# Fitting an antibody to a methyltransferase DNA-binding domain

A protein loop can offer a partner two very different things: backbone groups that need precisely placed hydrogen bonds, and greasy side chains that need cover. This site poses both problems, with an exposed loop flanked by helices. The target was a methylated-DNA-[protein]-cysteine S-methyltransferase DNA binding domain-containing protein, and the binder was an antibody Fv.

Target sequence: MEQGTFTDQVYQVVARIPYGRVATYGQIAFFIGAPRSARQVGNALSHTPSFLSLPCHRVVNRLGRTAPGWTEQRRLLEGEGVSFRENGTVDLARSLWRPEE

Starting binder: VH: QVQLVQSGAEVKKPGASVKVSCRASGYDFVLGSYSWVRQAPGQGLEWMGWIKVSSSRTDYSQKLQGRVTMTTDTSTNTVYMELRTLQSDDTAVYYCARYYGSLDPSDPDYFTFVWGQGTTVTVSS VL: DVVMTQSPLSLPVTLGQPASISCRSSQSLYDSLLGNALNWFQQGPGQSPRRLIYKASNRDSGVPDRFSGSGSGTDFTLKISRVEAEDVGVYYCMQLLHSPHTFGGGTKVEIK

A model of the two together, with the target as the first chain:
Amino acid sequence: MEQGTFTDQVYQVVARIPYGRVATYGQIAFFIGAPRSARQVGNALSHTPSFLSLPCHRVVNRLGRTAPGWTEQRRLLEGEGVSFRENGTVDLARSLWRPEE
Amino acid sequence: QVQLVQSGAEVKKPGASVKVSCRASGYDFVLGSYSWVRQAPGQGLEWMGWIKVSSSRTDYSQKLQGRVTMTTDTSTNTVYMELRTLQSDDTAVYYCARYYGSLDPSDPDYFTFVWGQGTTVTVSS
Amino acid sequence: DVVMTQSPLSLPVTLGQPASISCRSSQSLYDSLLGNALNWFQQGPGQSPRRLIYKASNRDSGVPDRFSGSGSGTDFTLKISRVEAEDVGVYYCMQLLHSPHTFGGGTKVEIK
């Protein structure tokens, strides 16, 4: 089975997010050259193929909010040392992945 | 090296439930994908479902949908499989397996697939 | 579901002779990111399964070089160049590309 080029690019970027860091949907969309496609990034991650081990829990929205209804996501991130602010969002200043490319 | 250690044998009556544990050690628990596979006496391997810890997603075999639940505990690096409403044809050895399908060939955990020792579940009236 | 068909189902072999096991899938197992998502497992008597081959042709760590895998797409082969007594058991192919992950029916290798 062959996946579309956009979806493959999303997975390749997400696979690179380091332990203890997060990326935003918009950041991933920007890295693959599709800056208006943050929603499509989210859709691709919700359908990740069974054969790929991807750190989907390391992806948050532009405000640092975890995915709605995914109660385990915060616990997974806290287990990696990711800090949350009192309003329940990731402290992006401390934890945002900043690849030098 | 990943090791998977499963809980001990169980004897159950029809209608009961069983919950088998599988403790992982050696590699990143959260990035692992875990499958449960069972083998009835003298039969081949039957896939039951998988759980991806890093996405909290599951997929169960259609035959077992509604009777099986897979969960994890990241504090103990343990995966659980619960099978409800047991029947005699659920008698089998139940295996957990961990696989890791990385896109990075330099990853020391690259493309691994490891089985647990198996847990015998006997369902008898 | 992807159907995995193994042949033969039973393979009696003389010690030191080669053995060959075929596995065919009802759909292509090729993926542009991961290649051919076909595994071979060996299960000795009373043992849990052990992986021999991943991505159709790569030997897993610690697997003797008498085991080799080949094939692509839908047609795959496991070969044992010289069967030893310790190779007795059941061999399964398994695909990981499509959910549900499916196994072949198994090939029982035994010494005659």

All structures and binding effects here were computed, not measured, and may be mistaken. The prefixes H: and L: mark the antibody's heavy and light chains, each numbered sequentially, and unprefixed residues belong to the target. Each design was compared with its parent, the best design up to that point.

## 1. H:L103S

In CDR-H3, H:Leu103 lay against Tyr11, Gln12 and Leu52. Predicted affinity following H:L103S turned out much lower, and no reliable pose emerged. Serine was probably too small and polar to cover this patch between helix and loop.

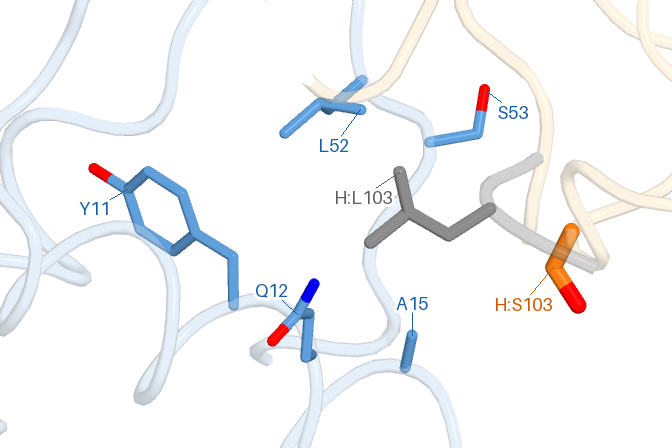
H:L103S laid onto the parent's pose near Tyr11, Gln12 and Leu52, with the old side chain gray, the new one orange and target residues blue. Each close-up shows one of several predicted models, with close polar atoms joined by dashes; the text counts only contacts that most of the models share.

## 2. H:L31R

H:Leu31, in CDR-H1, rested on Pro55 and hydrogen-bonded to Ser53 through its backbone. For H:L31R, modelled binding was weaker. The pose was uncertain, but a long cationic side chain may be a poor match for a proline ring with Arg58 nearby.

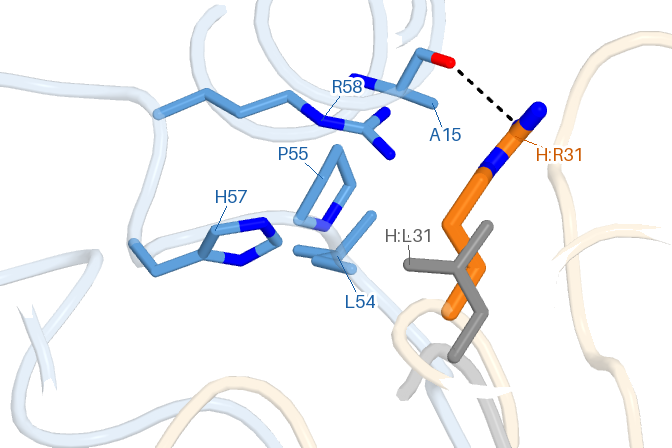
H:L31R near Pro55, His57 and Arg58.

## 3. H:L31V

Valine next replaced the same leucine over Pro55. The prediction called binding weakened relative to the parent. H:Val31 touched Ser53 but lost both that hydrogen bond and the proline contact, suggesting that this position needs reach as well as hydrophobicity.

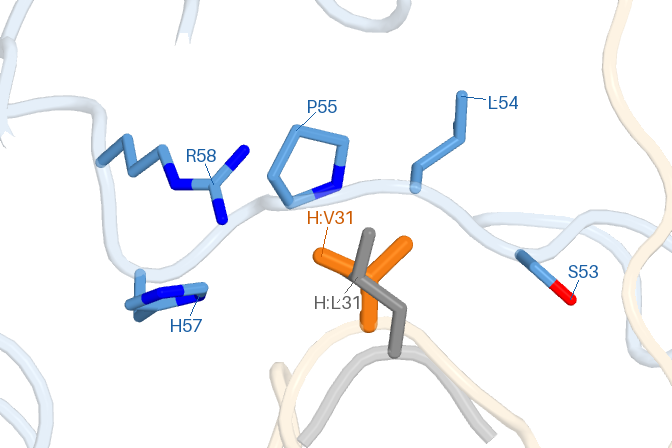
H:L31V near Ser53 and Pro55.

## 4. L:S32V

L:Ser32, in CDR-L1, hydrogen-bonded to Asp8. The L:S32V substitution strongly disfavored binding in the model, leaving no dependable pose. Valine has no hydroxyl to offer a carboxylate, a likely cause of the loss.

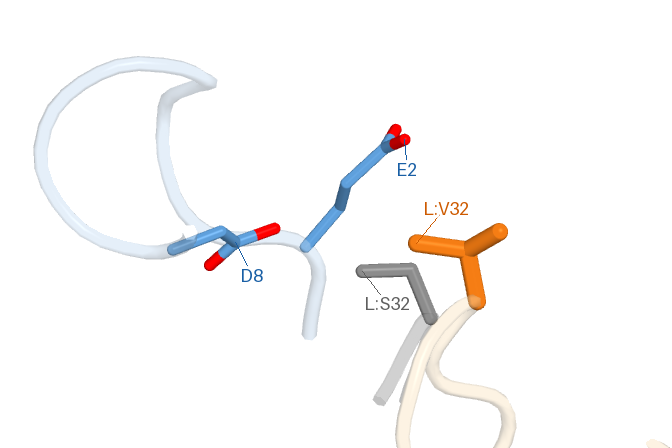
L:S32V laid onto the parent's pose near Glu2 and Asp8.

## 5. L:A37I

L:Ala37, also in CDR-L1, made no lasting contact with the target. Computed affinity following L:A37I came out higher. Isoleucine reached Phe51, joining the binder residues already around that ring and probably burying more of it. This design became the parent.

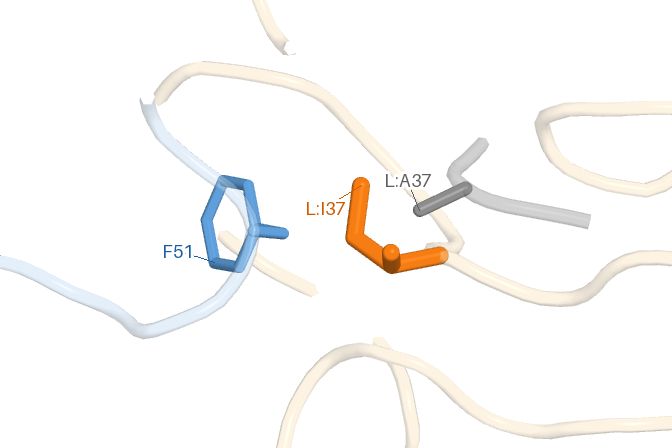
L:A37I beside Phe51.

## 6. H:G101Y

H:Gly101, in CDR-H3, held Ser53 through backbone hydrogen bonds. For H:G101Y, predicted binding was stronger. Tyrosine kept those bonds and laid its side chain against Phe51. That extra packing apparently outweighed two lost hydrogen bonds, from H:Leu31 to Ser53 and from H:Thr74 to Arg75. The substitution was carried forward.

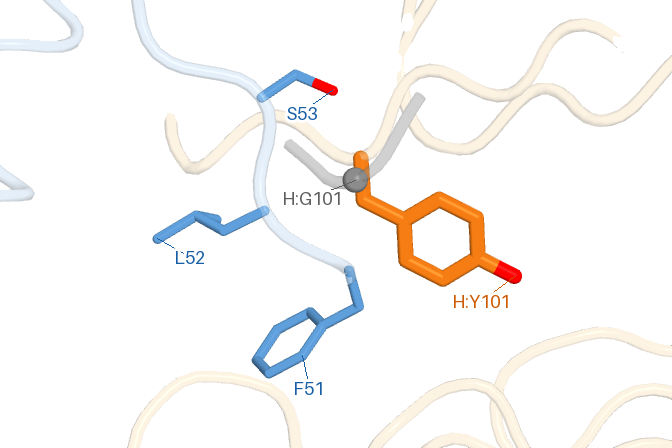
H:G101Y with Phe51, Leu52 and Ser53.

## 7. L:L96P and L:S99G

In CDR-L3, L:Leu96 pressed against Phe51, while L:Ser99 only grazed Ser50. The pair was predicted to bind far more weakly than the parent. Proline scarcely reached Phe51, glycine made no stable contact, and H:Ser54 and H:Ser56 lost contacts with His57 and Trp70. Both substitutions alter backbone flexibility, so either could have reshaped the loop.

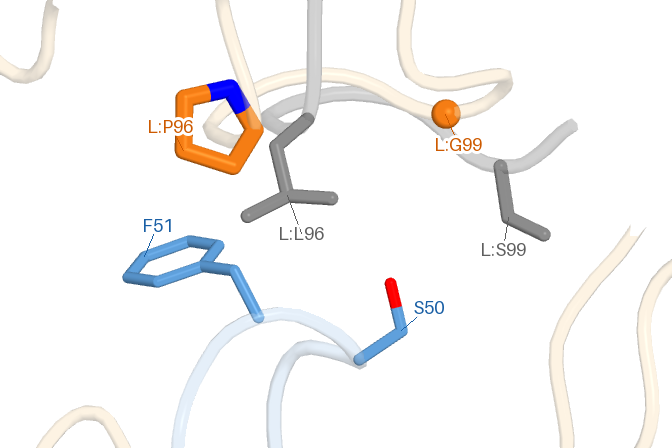
L:L96P and L:S99G near Ser50 and Phe51.

## 8. L:I37E

This design put glutamate where L:Ile37 met Phe51. The substitution disfavored predicted binding. The ring contact vanished, plausibly because a carboxylate prefers water to a phenyl group. H:Asp104 gained contact with Arg16, but CDR-H2 lost hydrogen bonds to Leu54, His57 and Trp70.

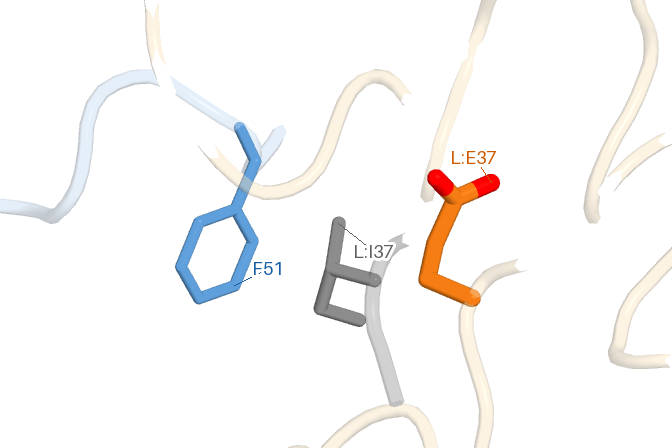
L:I37E near Phe51.

## 9. L:S32I and L:I37L

These substitutions replaced the serine bonded to Asp8 and the isoleucine touching Phe51. Modelled affinity turned out far lower. L:Ile32 merely brushed Gln12, and L:Leu37 no longer held the ring. The binder shifted, moving H:Leu31 from Pro55 to His57 and Leu76. Losing the hydroxyl would fit design 4, though the leucine may share the blame.

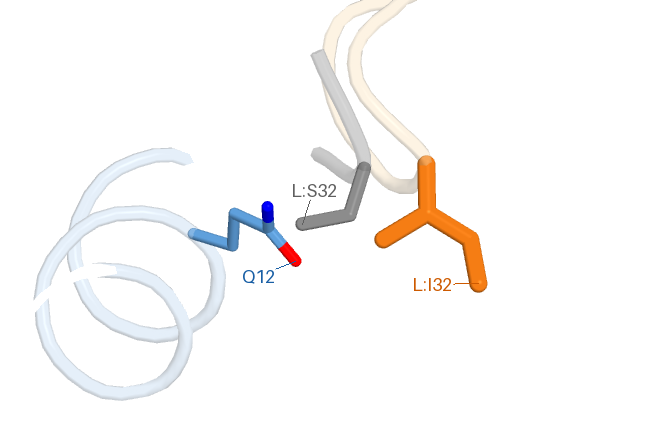
L:S32I near Gln12, with the parent laid onto the new pose.

## 10. H:D28S

H:Asp28, in CDR-H1, made only glancing contact with Tyr19 and Arg58. For H:D28S, computed binding held about steady. Serine had no persistent contact, so the aspartate had probably contributed little despite the nearby positive charge. The parent was retained.

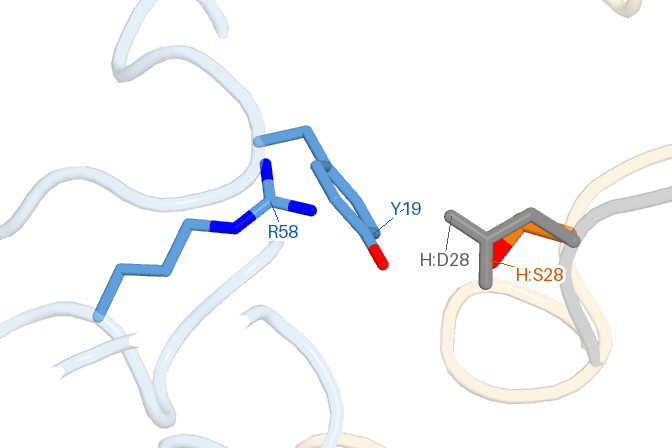
H:D28S near Tyr19 and Arg58.

## 11. H:S54D

H:Ser54, in CDR-H2, hydrogen-bonded to the backbones of Leu54 and His57. With aspartate there, the prediction was for greatly weakened binding. A backbone bond to Trp70 replaced both links, while H:Ser56 left Trp70 and H:Tyr101 left Phe51. Aspartate is larger, charged and unable to donate a side-chain hydrogen bond, so it likely fitted poorly against this stretch of backbone.

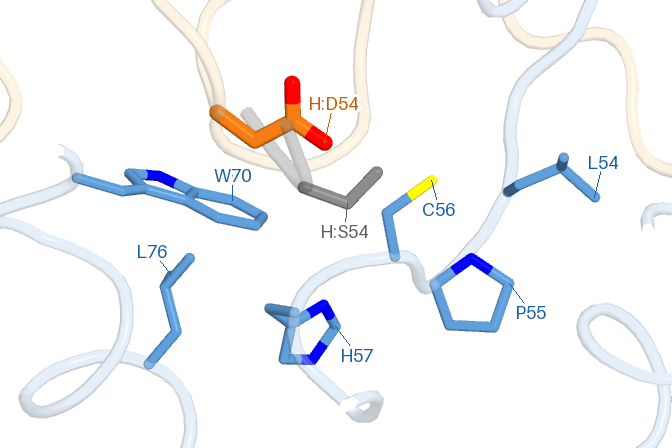
H:S54D among Leu54, His57 and Trp70.

## 12. L:L34Y and L:I37Y

L:Leu34 and L:Ile37 both lay against Phe51. Changing the two to tyrosine strongly disfavored modelled binding, and no trustworthy pose was found. Two bulky rings may have overcrowded the space around Phe51, although their separate effects remained unknown.

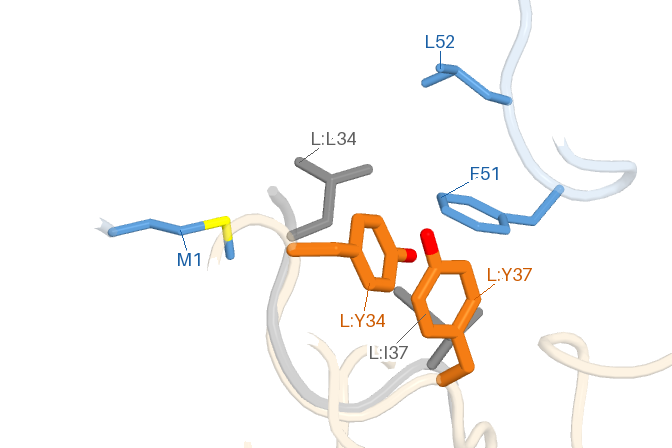
L:L34Y and L:I37Y laid onto the parent's pose near Phe51 and Leu52.

## 13. H:S56L and H:Y101E

H:Ser56 touched and hydrogen-bonded to Trp70, while H:Tyr101 covered Phe51 and held Ser53. Predicted affinity following the two substitutions was much lower. Leucine met Glu72 instead of Trp70, and glutamate kept one backbone link to Ser53 but abandoned Phe51. L:Leu96 also left that ring. Each substitution removed a plausibly useful interaction, so neither could be singled out.

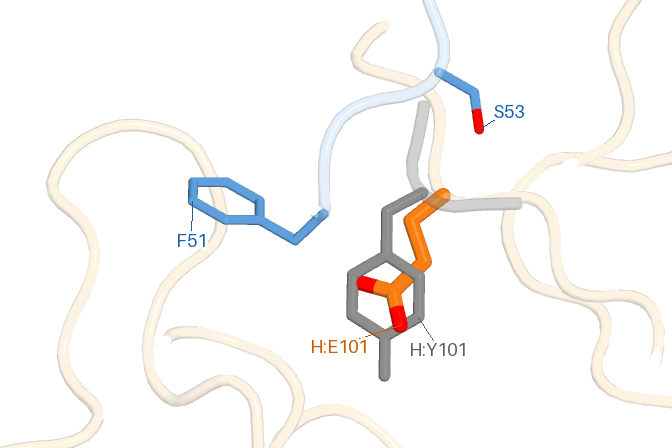
H:Y101E near Phe51 and Ser53.

## 14. L:L96D

Here L:Leu96, which flanked Phe51, became aspartate. For L:L96D, expected binding was lower. The short, charged side chain hardly touched the ring, and CDR-H2 lost hydrogen bonds to Leu54, His57 and Trp70. As in design 8, uncovering Phe51 seemed to loosen contacts well beyond it.

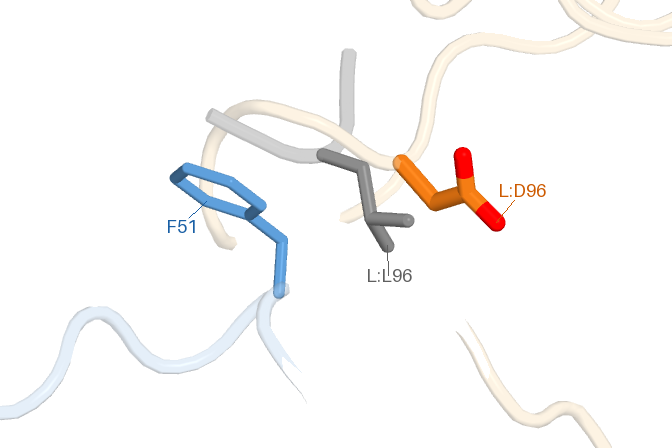
L:L96D near Phe51.

## 15. H:S55G and H:D104L

H:Ser55, in CDR-H2, sat against Cys56, while H:Asp104, in CDR-H3, had no regular partner. The model called binding improved relative to the parent. H:Leu104 settled onto Ala15 and Arg16, probably using the arginine's nonpolar stem. H:Gly55 just skimmed Trp70, and H:Ser54 traded its backbone-to-backbone bond with His57 for new bonds to Cys56 and His57. Both substitutions were carried forward, though this comparison could not divide the credit.

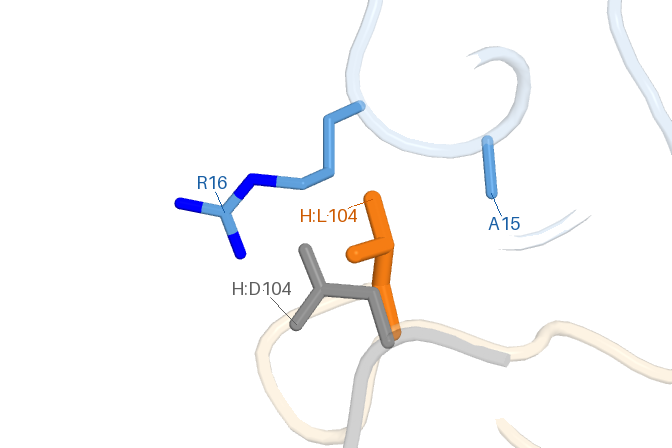
H:D104L beside Ala15 and Arg16.

## 16. H:G55E and H:Y100P

H:Gly55 lay at the edge of Trp70, and H:Tyr100, in CDR-H3, rested on Ser53. Together, the substitutions heavily disfavored predicted binding and gave no convincing pose. Proline may have distorted the backbone next to H:Tyr101, or glutamate may have crowded the CDR-H2 turn.

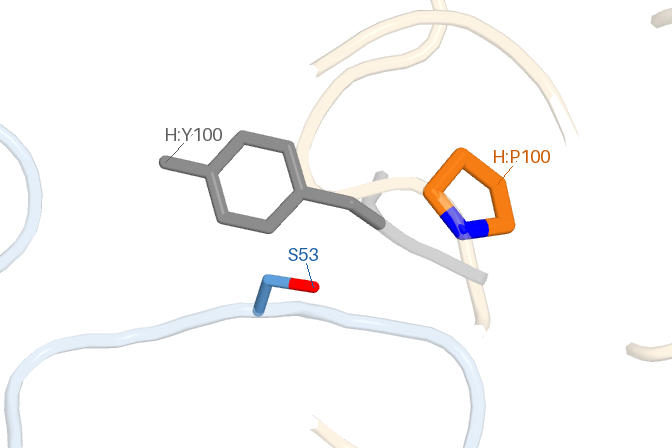
H:Y100P laid onto the parent's pose near Ser53.

## 17. H:G55S

This substitution restored serine where H:Gly55 brushed Trp70. Computed affinity turned out essentially unchanged. The Cys56 contact returned, and H:Ser54 went back to its earlier bonding with His57. Because H:Leu104 remained, it was the likely source of the gain in design 15. The parent, with glycine, was kept.

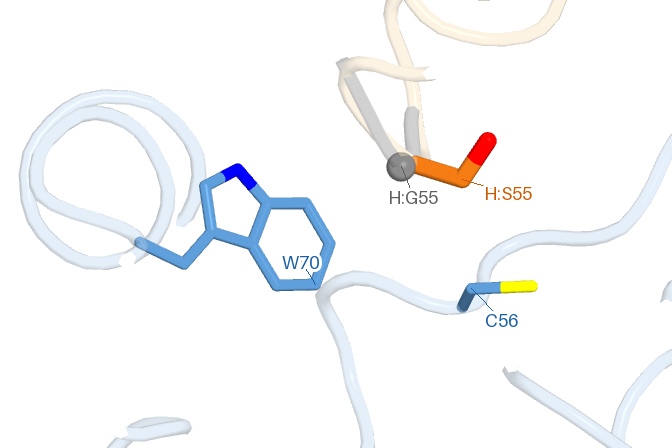
H:G55S near Cys56 and Trp70.

## The final design

The best overall was design 15, carrying L:A37I, H:G101Y, H:S55G and H:D104L. It had a confidently modelled interface and was predicted to bind far better than the starting antibody.

Final binder: VH: QVQLVQSGAEVKKPGASVKVSCRASGYDFVLGSYSWVRQAPGQGLEWMGWIKVSGSRTDYSQKLQGRVTMTTDTSTNTVYMELRTLQSDDTAVYYCARYYYSLLPSDPDYFTFVWGQGTTVTVSS VL: DVVMTQSPLSLPVTLGQPASISCRSSQSLYDSLLGNILNWFQQGPGQSPRRLIYKASNRDSGVPDRFSGSGSGTDFTLKISRVEAEDVGVYYCMQLLHSPHTFGGGTKVEIK

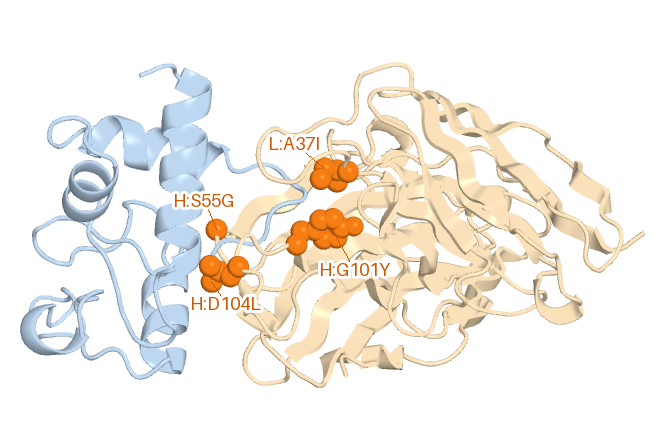
The final complex, with the target pale blue, the binder pale orange and side chains that differ from the start as orange spheres.

## What this target wants

The predictions favored close, uncharged packing around Phe51. The ring was surrounded by H:Tyr99, H:Tyr101, L:Leu34, L:Ile37, L:Leu96 and L:Leu97, and filling gaps with isoleucine at L:37 and tyrosine at H:101 helped. Leucine also suited H:103 and H:104, along the helix from Tyr11 to Arg16, and H:31, over Pro55.

Small hydroxyl side chains were favored at the polar anchors: L:Ser32 for Asp8, H:Ser54 for the backbone from Leu54 to His57, and, less certainly, H:Ser56 for Trp70. H:Lys52, untested here, bonded to the backbones of Ser50 and Leu52. There was some freedom at H:28, which accepted aspartate or serine, and at H:55, which accepted serine or glycine.

The predictions argued against carboxylates at L:37, L:96 or H:54, nonpolar replacements for L:Ser32, arginine at H:31, and shorter side chains at H:31 or H:103. Prolines at L:96 or H:100 and tyrosines at L:34 and L:37 also warrant caution, though these appeared only in paired substitutions.